The surface that the binder covered was largely hydrophobic: leucines from a helix, aromatic and branched side chains from neighbouring strands, and the loops at their margins. It belonged to a PAS fold-4 domain-containing protein from Acidithiobacillus.

Target sequence: MWKYIFTKHTQQQFPLGEQLYALLEVFPDAFFFKDGAGRWQIINEPAKRLFHLEGIPWKGKTDMELAEVHPDFREIHEACIADDEKAWQAKQLIVVEEKMVREDGHQATYETRKLPLFNGNGEALRQIEWVGFTMQRSSCVPNRS

Starting minibinder, 79 residues: MIRAYFDENENLVIKFNPDEKGESGEEKTITLDLKDPKIANASDEEIEKIIEEKVPESSREQRRFLIKLVKILVAIFAQ

Backbone model:
């Protein structure tokens, strides 16, 4: 883990990417940070695995654009657009269940938390999303509820 | 319920009700300057103390969530 000791200078900025990636390396859930236009800015390795993003140029794309370059995940991206809109309208943390039916017929249920952030003018600034905080370890059997 | 925004001074404002059901408590407010070195360089334990001092009725699970949120936002916005 990168040490925050590089940020002890009050007037110095540490390269944000390295600090963020170090923090996100130990983050157990798939993490997504989107801007106010819905463009994917920052994700972690669990997110890359969840969406099978190896070889996919995800950075800066919206879910609609990702659906075009990664058509196997089109329906998931379309659902994300709808759920992101629910978060923007709620203006607070929401929790949605996202169900994925795999090709082998197994169902995996994930809890996705979406936190919309606004600036002082009330404008959409960012949306932070993370998947399966308590459920990422689950396979396809919904045994808690 | 948790909501978060940046105020006019770019301070992070987090509002949440420590009573998960929302029946007995009022919404509490935590305001943090993410550029303040005391926040930007804070350990998990230091952030937890700040939350606990401001909202002693918060649960451990709520504090763990808020710690993660604050540290992510520091990493994104404290430059």
């Amino acid at each position: 883990m990168w040490k925050y000791i590089f940020t002890k200078h009050t007037q110095q900025q540490f390269p944000l990417g390295e600090q963020l990636y170090a923090l996100l390396e130990v983050f157990p859930d798939a993490f997504f940070f989107k801007d106010g236009a819905g463009r994917w800015q920052i994700i972690n390795e669990p997110a890359k695995r969840l969406f099978h993003l190896e070889g996919i140029p995800w950075k800066g794309k919206t879910d609609m654009e990702l659906a075009e370059v990664h058509p196997d995940f089109r329906e998931i991206h379309e659902a994300c657009i709808a759920d992101d809109e629910k978060a923007w309208q709620a203006k607070q943390l929401i929790v949605v269940e996202e169900k994925m039916v795999r090709e082998d017929g197994h169902q995996a249920t994930y809890e996705t938390r979406k936190l919309p952030l606004f600036n002082g003018n009330g404008e959409a600034l960012r949306q932070i999303e993370w998947v399966g905080f308590t459920m990422q370890r689950s396979s396809c059997v919904p045994n808690r509820s | 319920m948790i909501r978060a925004y940046f105020d006019e001074n770019e301070n992070l404002v987090i509002k949440f009700n420590p009573d998960e059901k929302g029946e007995s408590g009022e919404e509490k407010t935590i305001t943090l300057d993410l550029k303040d070195p005391k926040i930007a360089n804070a350990s998990d334990e230091e952030i937890e103390k700040i939350i606990e001092e401001k909202v002693p009725e918060s649960s451990r699970e709520q504090r763990r969530f808020l710690i993660k949120l604050v540290k992510i936002l520091v990493a994104i916005f404290a430059q």

The binder's first strand made backbone hydrogen bonds with target L93, F118 and G120, while its third helix lay across target L20, L23, F27, F31, F33, L115, I128 and W130. Nothing was measured: every structure was computed, as was every verdict on whether a substitution strengthened binding, weakened it or left it alone. Each round started from the best design so far, called the parent.

Round 1 made F65A + I72L in the third helix, where F65 had rested on target W130 and I72 on target F31. The predicted loss was large, and the binder could no longer be placed reliably. Removing most of the side chain at 65 may have stripped away needed hydrophobic cover, although the altered branching at 72 could also have been responsible.

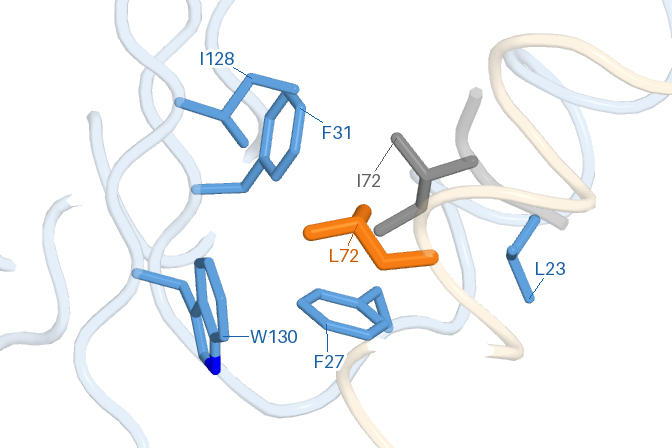
I72L near target L23, F27, F31, I128 and W130, with the old side chain gray, the new one orange and target residues blue. Throughout, dashed lines are the polar contacts of just the one model drawn; the discussion ignores those that don't recur across predictions.

Round 2 combined E8K + L73I + I76L. Loop residue E8 had grazed target G120; in the helix, L73 had touched target I128, and I76 target L20 and F33. The variant ranked higher and became the parent. I73 now reached target L117 as well, while L76 and K8 kept their predecessors' partners. Binder F77 gained target F6, and binder K71 lost target L23. Moving the branch points may have improved the hydrophobic fit at no cost in volume, but no substitution was tested alone.

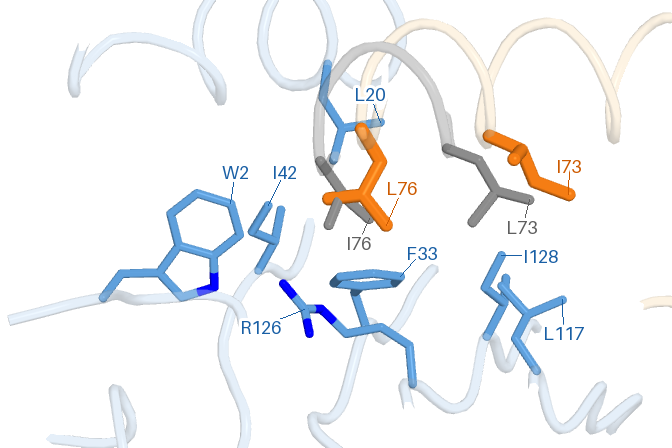
I76L and L73I among target L20, F33, I42, L117 and I128.

In round 3, I2G + D7N + L76K altered both strand and helix. I2 had hydrogen-bonded to and packed against target L93, D7 had brushed target G120, and L76 had lain against target L20 and F33. The calculation strongly disfavored the variant and found no dependable binding arrangement. A charge in a hydrophobic patch and a flexible glycine in a paired strand were both plausible causes.

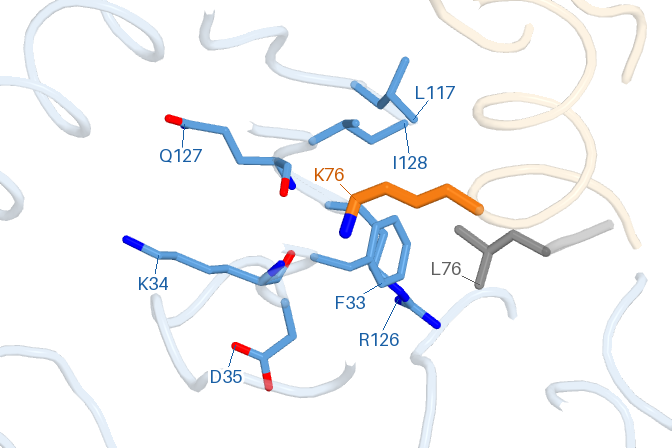
L76K, with the variant laid onto the earlier design's pose, near target F33, L117, R126 and I128.

Round 4 tested F77A, removing a helix ring that had contacted target F6, L117 and L125. It ranked lower. The binder shifted, and the alanine only skimmed target W2 and F6, suggesting that a methyl group was too short to reach the target's leucines.

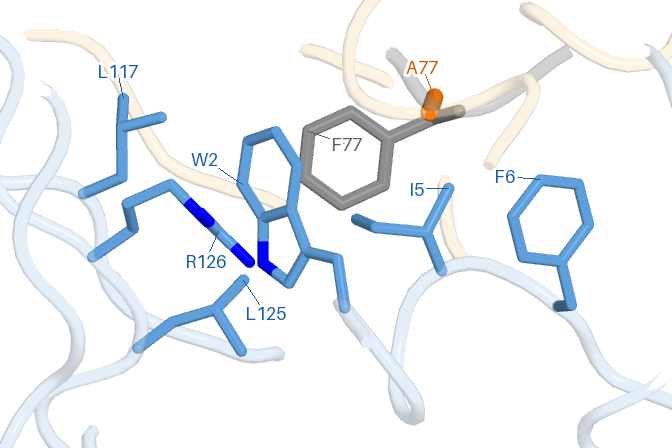
F77A with target W2, F6, L117 and L125.

Round 5 introduced K68F where the helix lysine had leaned on target F27. This was a predicted gain, and it was carried forward. F68 kept the same partner, and binder L69 picked up target W130. A nonpolar side chain probably suited these aromatic surroundings better than one ending in a charge.

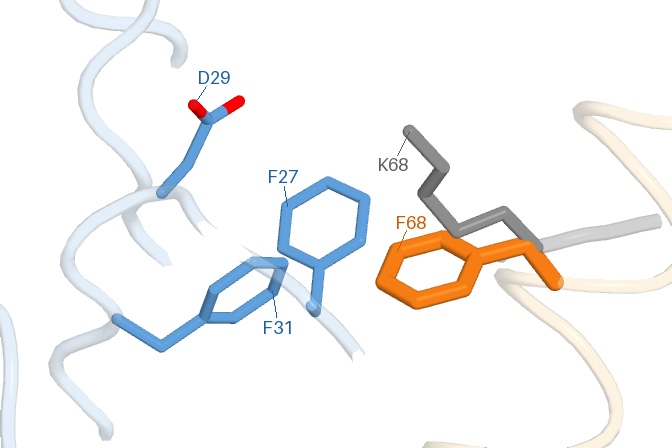
K68F beside target F27, D29 and F31.

One helical turn away, round 6 made F65L, replacing a ring that had packed against target L93 and W130. The calculation favored it, giving a new parent. L65 touched those residues only lightly, but the binder moved, bringing its K8 against target G120 and its I73 against target I128. The smaller side chain may have let the rest of the interface settle, so that a local contact was traded for a better overall fit.

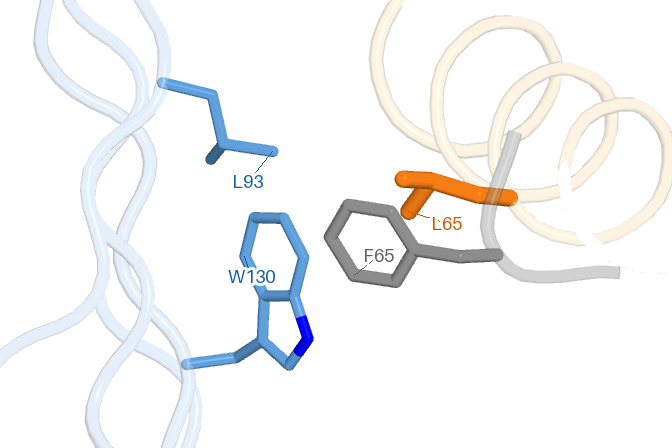
F65L beside target L93 and W130.

Round 7 brought S43I + A75F + F77L. Loop residue S43 had had no lasting contact, A75 had faced target L20, and F77 had nestled among target F33, L117, L125 and R126. The set was expected to hurt binding. In a shifted complex, F75 spread over target L16, Q19, L20 and L23 and binder R3 reached target K91, but neither I43 nor L77 held a steady contact. The new packing may have failed to repay the loss at 77, or the bulky F75 may itself have displaced the helix.

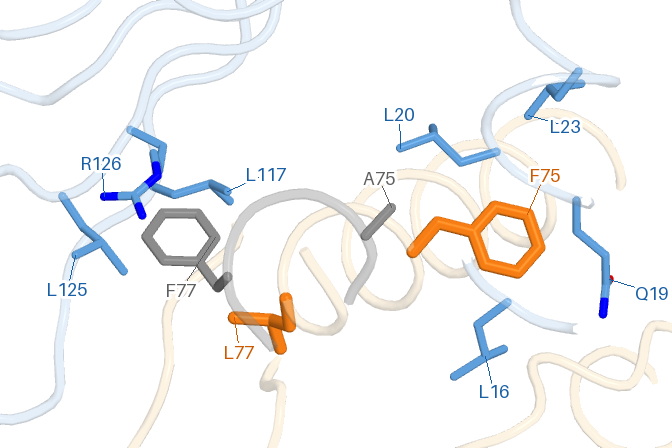
A75F and F77L with target L16, Q19, L20, L23, L117, L125 and R126.

Round 8 exchanged the same ring, with the same partners, through F77M. The ranking was essentially unchanged, and the parent stayed. M77 merely grazed target L125. As the binder moved, its F6 gained target N119 and its F68 gained target F31, while K8 lost its packing on target G120. Those gains may have offset the missing ring, which would explain why methionine was tolerated where alanine was not.

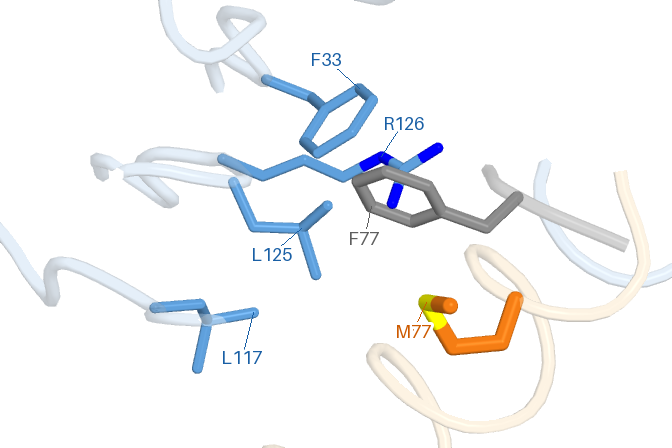
F77M among target F33, L117, L125 and R126.

The substitutions of round 9, D7Y + A40L + S43K, lay at or beyond the rim. D7 had lightly touched target G120, while A40 in the first helix and S43 had had no steady partner. The variant ranked far lower. The new side chains engaged the target no more than the old ones, though the binder shifted, with F68 gaining target F31, K71 gaining target L23 and K8 slipping from target G120. These contacts did not explain so large a loss.

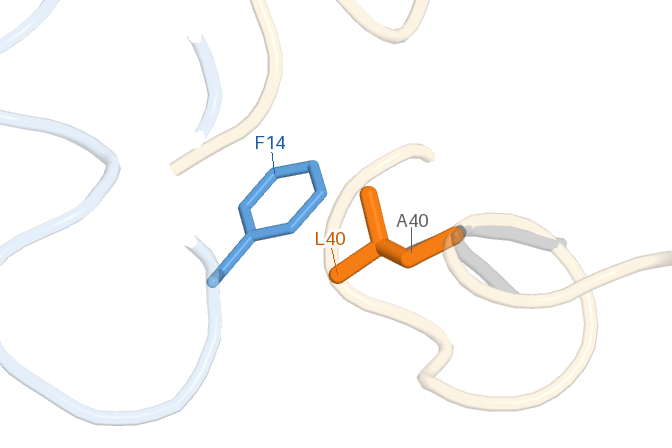
A40L and target F14, with the old binder laid onto the new pose.

Round 10 placed M1D at the binder's amino terminus, where methionine had rested on target Q92. The predicted effect was neutral, and the substitution was not kept. D1 made only glancing contact with Q92; in the shifted complex, binder F68 gained target F31 and binder F77 lost target F33. The methionine's packing therefore seemed dispensable.

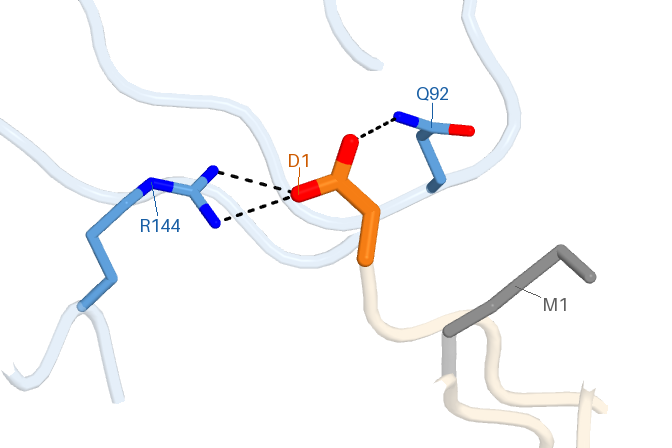
M1D near target Q92 and R144.

Round 11 joined I2V + F68L + K71S. In the parent, I2 had paired with target L93, F68 had lain on target W130, and K71 had lacked a stable contact. The calculation had no clear preference, so the parent was retained. V2 preserved both the hydrogen bond and the packing with L93, L68 met target F27, and S71 stayed free. The binder shifted, loosening K8 from target G120. Somewhat smaller hydrophobic residues appeared adequate at 2 and 68, at least in this combination.

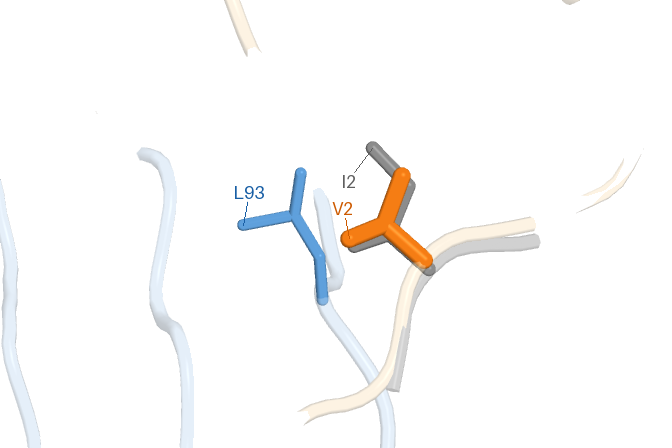
I2V beside target L93.

With M1W, round 12 returned to the methionine that had packed against target Q92. A predicted loss followed. For all its size, the indole scarcely touched Q92. Since aspartate had weakened the same contact without penalty, the cost more likely came from a bulky ring left with no surface to cover.

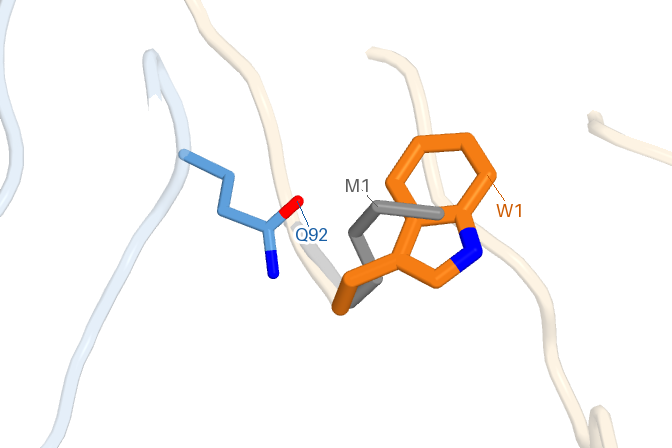
M1W and target Q92, with the old binder laid onto the new pose.

Round 13 made I2L + L65F + L76I. I2 had paired with target L93, L65 had skimmed target L93 and W130, and L76 had contacted target F33 and I128. This combination ranked below the parent. L2 added target L115, F65 met target W2 and W130, and I76 lay on target F33 and I42. The binder moved, however, taking F68 and L69 off target W130 and F77 off target L117. The restored ring at 65 may have claimed W130 at its neighbours' expense, consistent with round 6, though the reversal at 76 could have contributed.

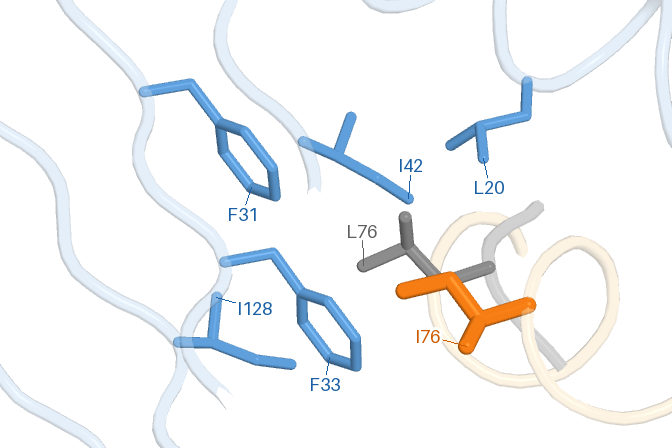
L76I among target L20, F31, F33, I42 and I128.

Round 14 tried I2L + S59A, changing the strand residue against target L93 and a loop serine with no regular target contact. The pair was expected to help and became the parent. L2 kept the hydrogen bond and packing with L93 and extended to target L115, whereas A59 remained unengaged. Leucine's added reach was the likelier cause, but an effect of A59 on the binder's own fold could not be excluded.

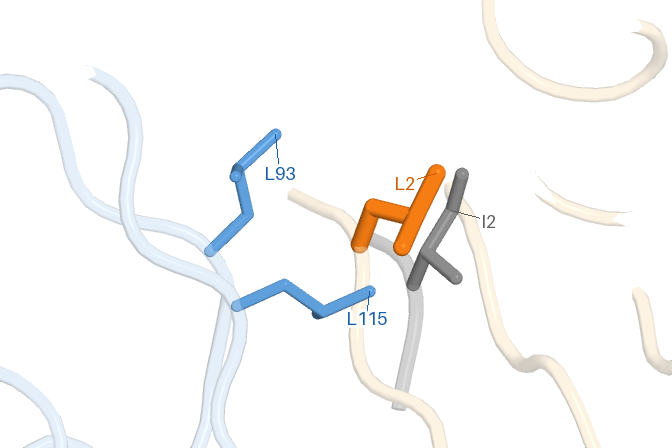
I2L with target L93 and L115.

In round 15 the substitutions were A4V + K8E + L65F. Strand residue A4 had sat on target L115, K8 had packed against target G120 and hydrogen-bonded to its backbone, and L65 had touched target W130. The result was a large predicted loss. V4 added target L117 and F65 kept W130, but E8 lost the hydrogen bond. In the shifted complex, binder F68 and L69 left W130, I72 traded target F31 for L20, and binder F6 gained target N119. Added bulk at 4 and 65 may have unseated the helix, while glutamate could not act as a hydrogen-bond donor as lysine's side chain could. Their shares remained unresolved.

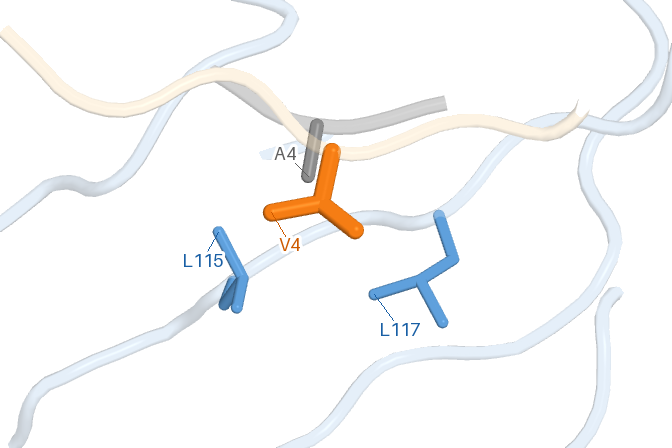
A4V beside target L115 and L117.

Round 16 moved a ring along the helix with L65F + F68A. L65 had contacted target W130, and F68 both target F27 and W130. The calculation disfavored the exchange. The binder shifted and F65 covered target L93 and W130, but A68 had no persistent partner. A ring at 65 apparently could not stand in for a substantial hydrophobic side chain at 68.

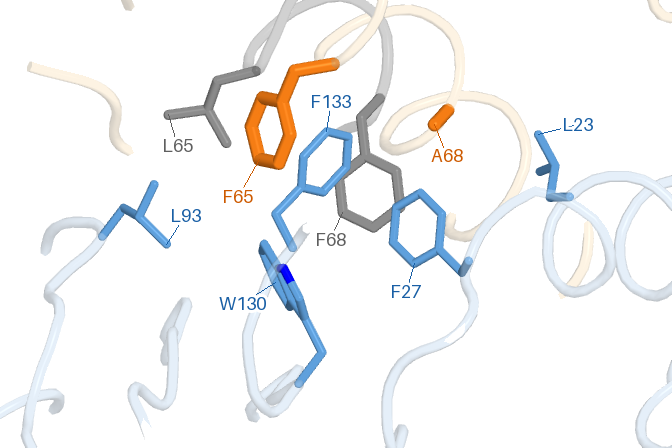
L65F and F68A with target L23, F27, L93, W130 and F133.

Round 17 added a hydroxyl through F6Y, at a strand residue that had packed against target L125 and made backbone hydrogen bonds with target F118 and G120. The variant ranked lower. Y6 kept all of these and added target N119, yet the binder moved and its F77 lost target F33 and L117. Accommodating the polar group probably disturbed packing at the end of the helix.

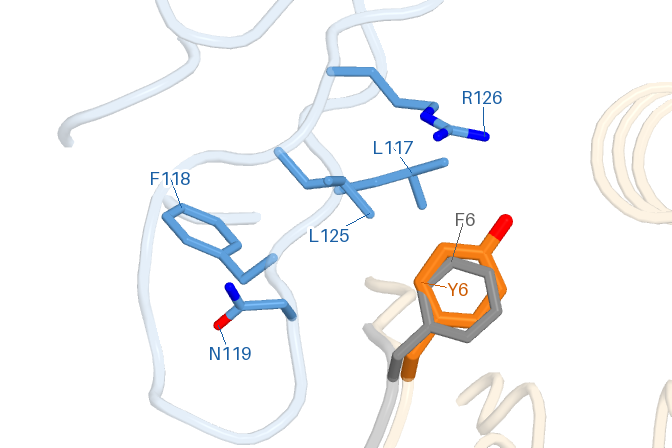
F6Y among target L117, F118, N119, L125 and R126.

The best design overall came from round 14. It carried I2L + E8K + S59A + F65L + K68F + L73I + I76L, ranked far above the start and had a confidently predicted interface.

Final sequence: MLRAYFDKNENLVIKFNPDEKGESGEEKTITLDLKDPKIANASDEEIEKIIEEKVPESAREQRRLLIFLVKIIVALFAQ

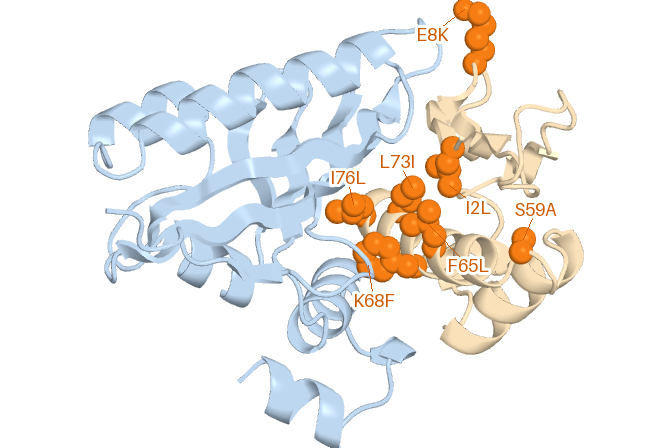
The whole final complex, with the target pale blue, the binder pale orange and side chains that differ from the start as orange spheres.

The predictions favored a binder that held this target with a hydrogen-bonded strand and a closely fitted hydrophobic helix. In the strand, positions 2 and 6 supplied the backbone bonds, with leucine at 2 spanning target L93 and L115 and phenylalanine at 6 resting on target L125. The best design also kept a small alanine at 4 and had a lysine at 8 within reach of the target G120 backbone. Along the helix, leucine was preferred to phenylalanine at 65, and a sizeable nonpolar residue was favored at 68, beside target F27 and W130. Binder L69, I72, I73, A75 and L76 provided an aliphatic face, and position 77 did best with phenylalanine or, about equally, methionine.

The clearest things to avoid, each a predicted loss on its own, were alanine at 77, tyrosine at 6 and tryptophan at 1. Glycine at 2, valine at 4, glutamate at 8, alanine at 65 or 68, phenylalanine at 75 and lysine at 76 were suspect only as members of disfavored combinations. Extra contacts at one residue were a poor guide, since they often came with lost packing elsewhere, and the calculation tended to prefer side chains that let strand and helix sit on the target together.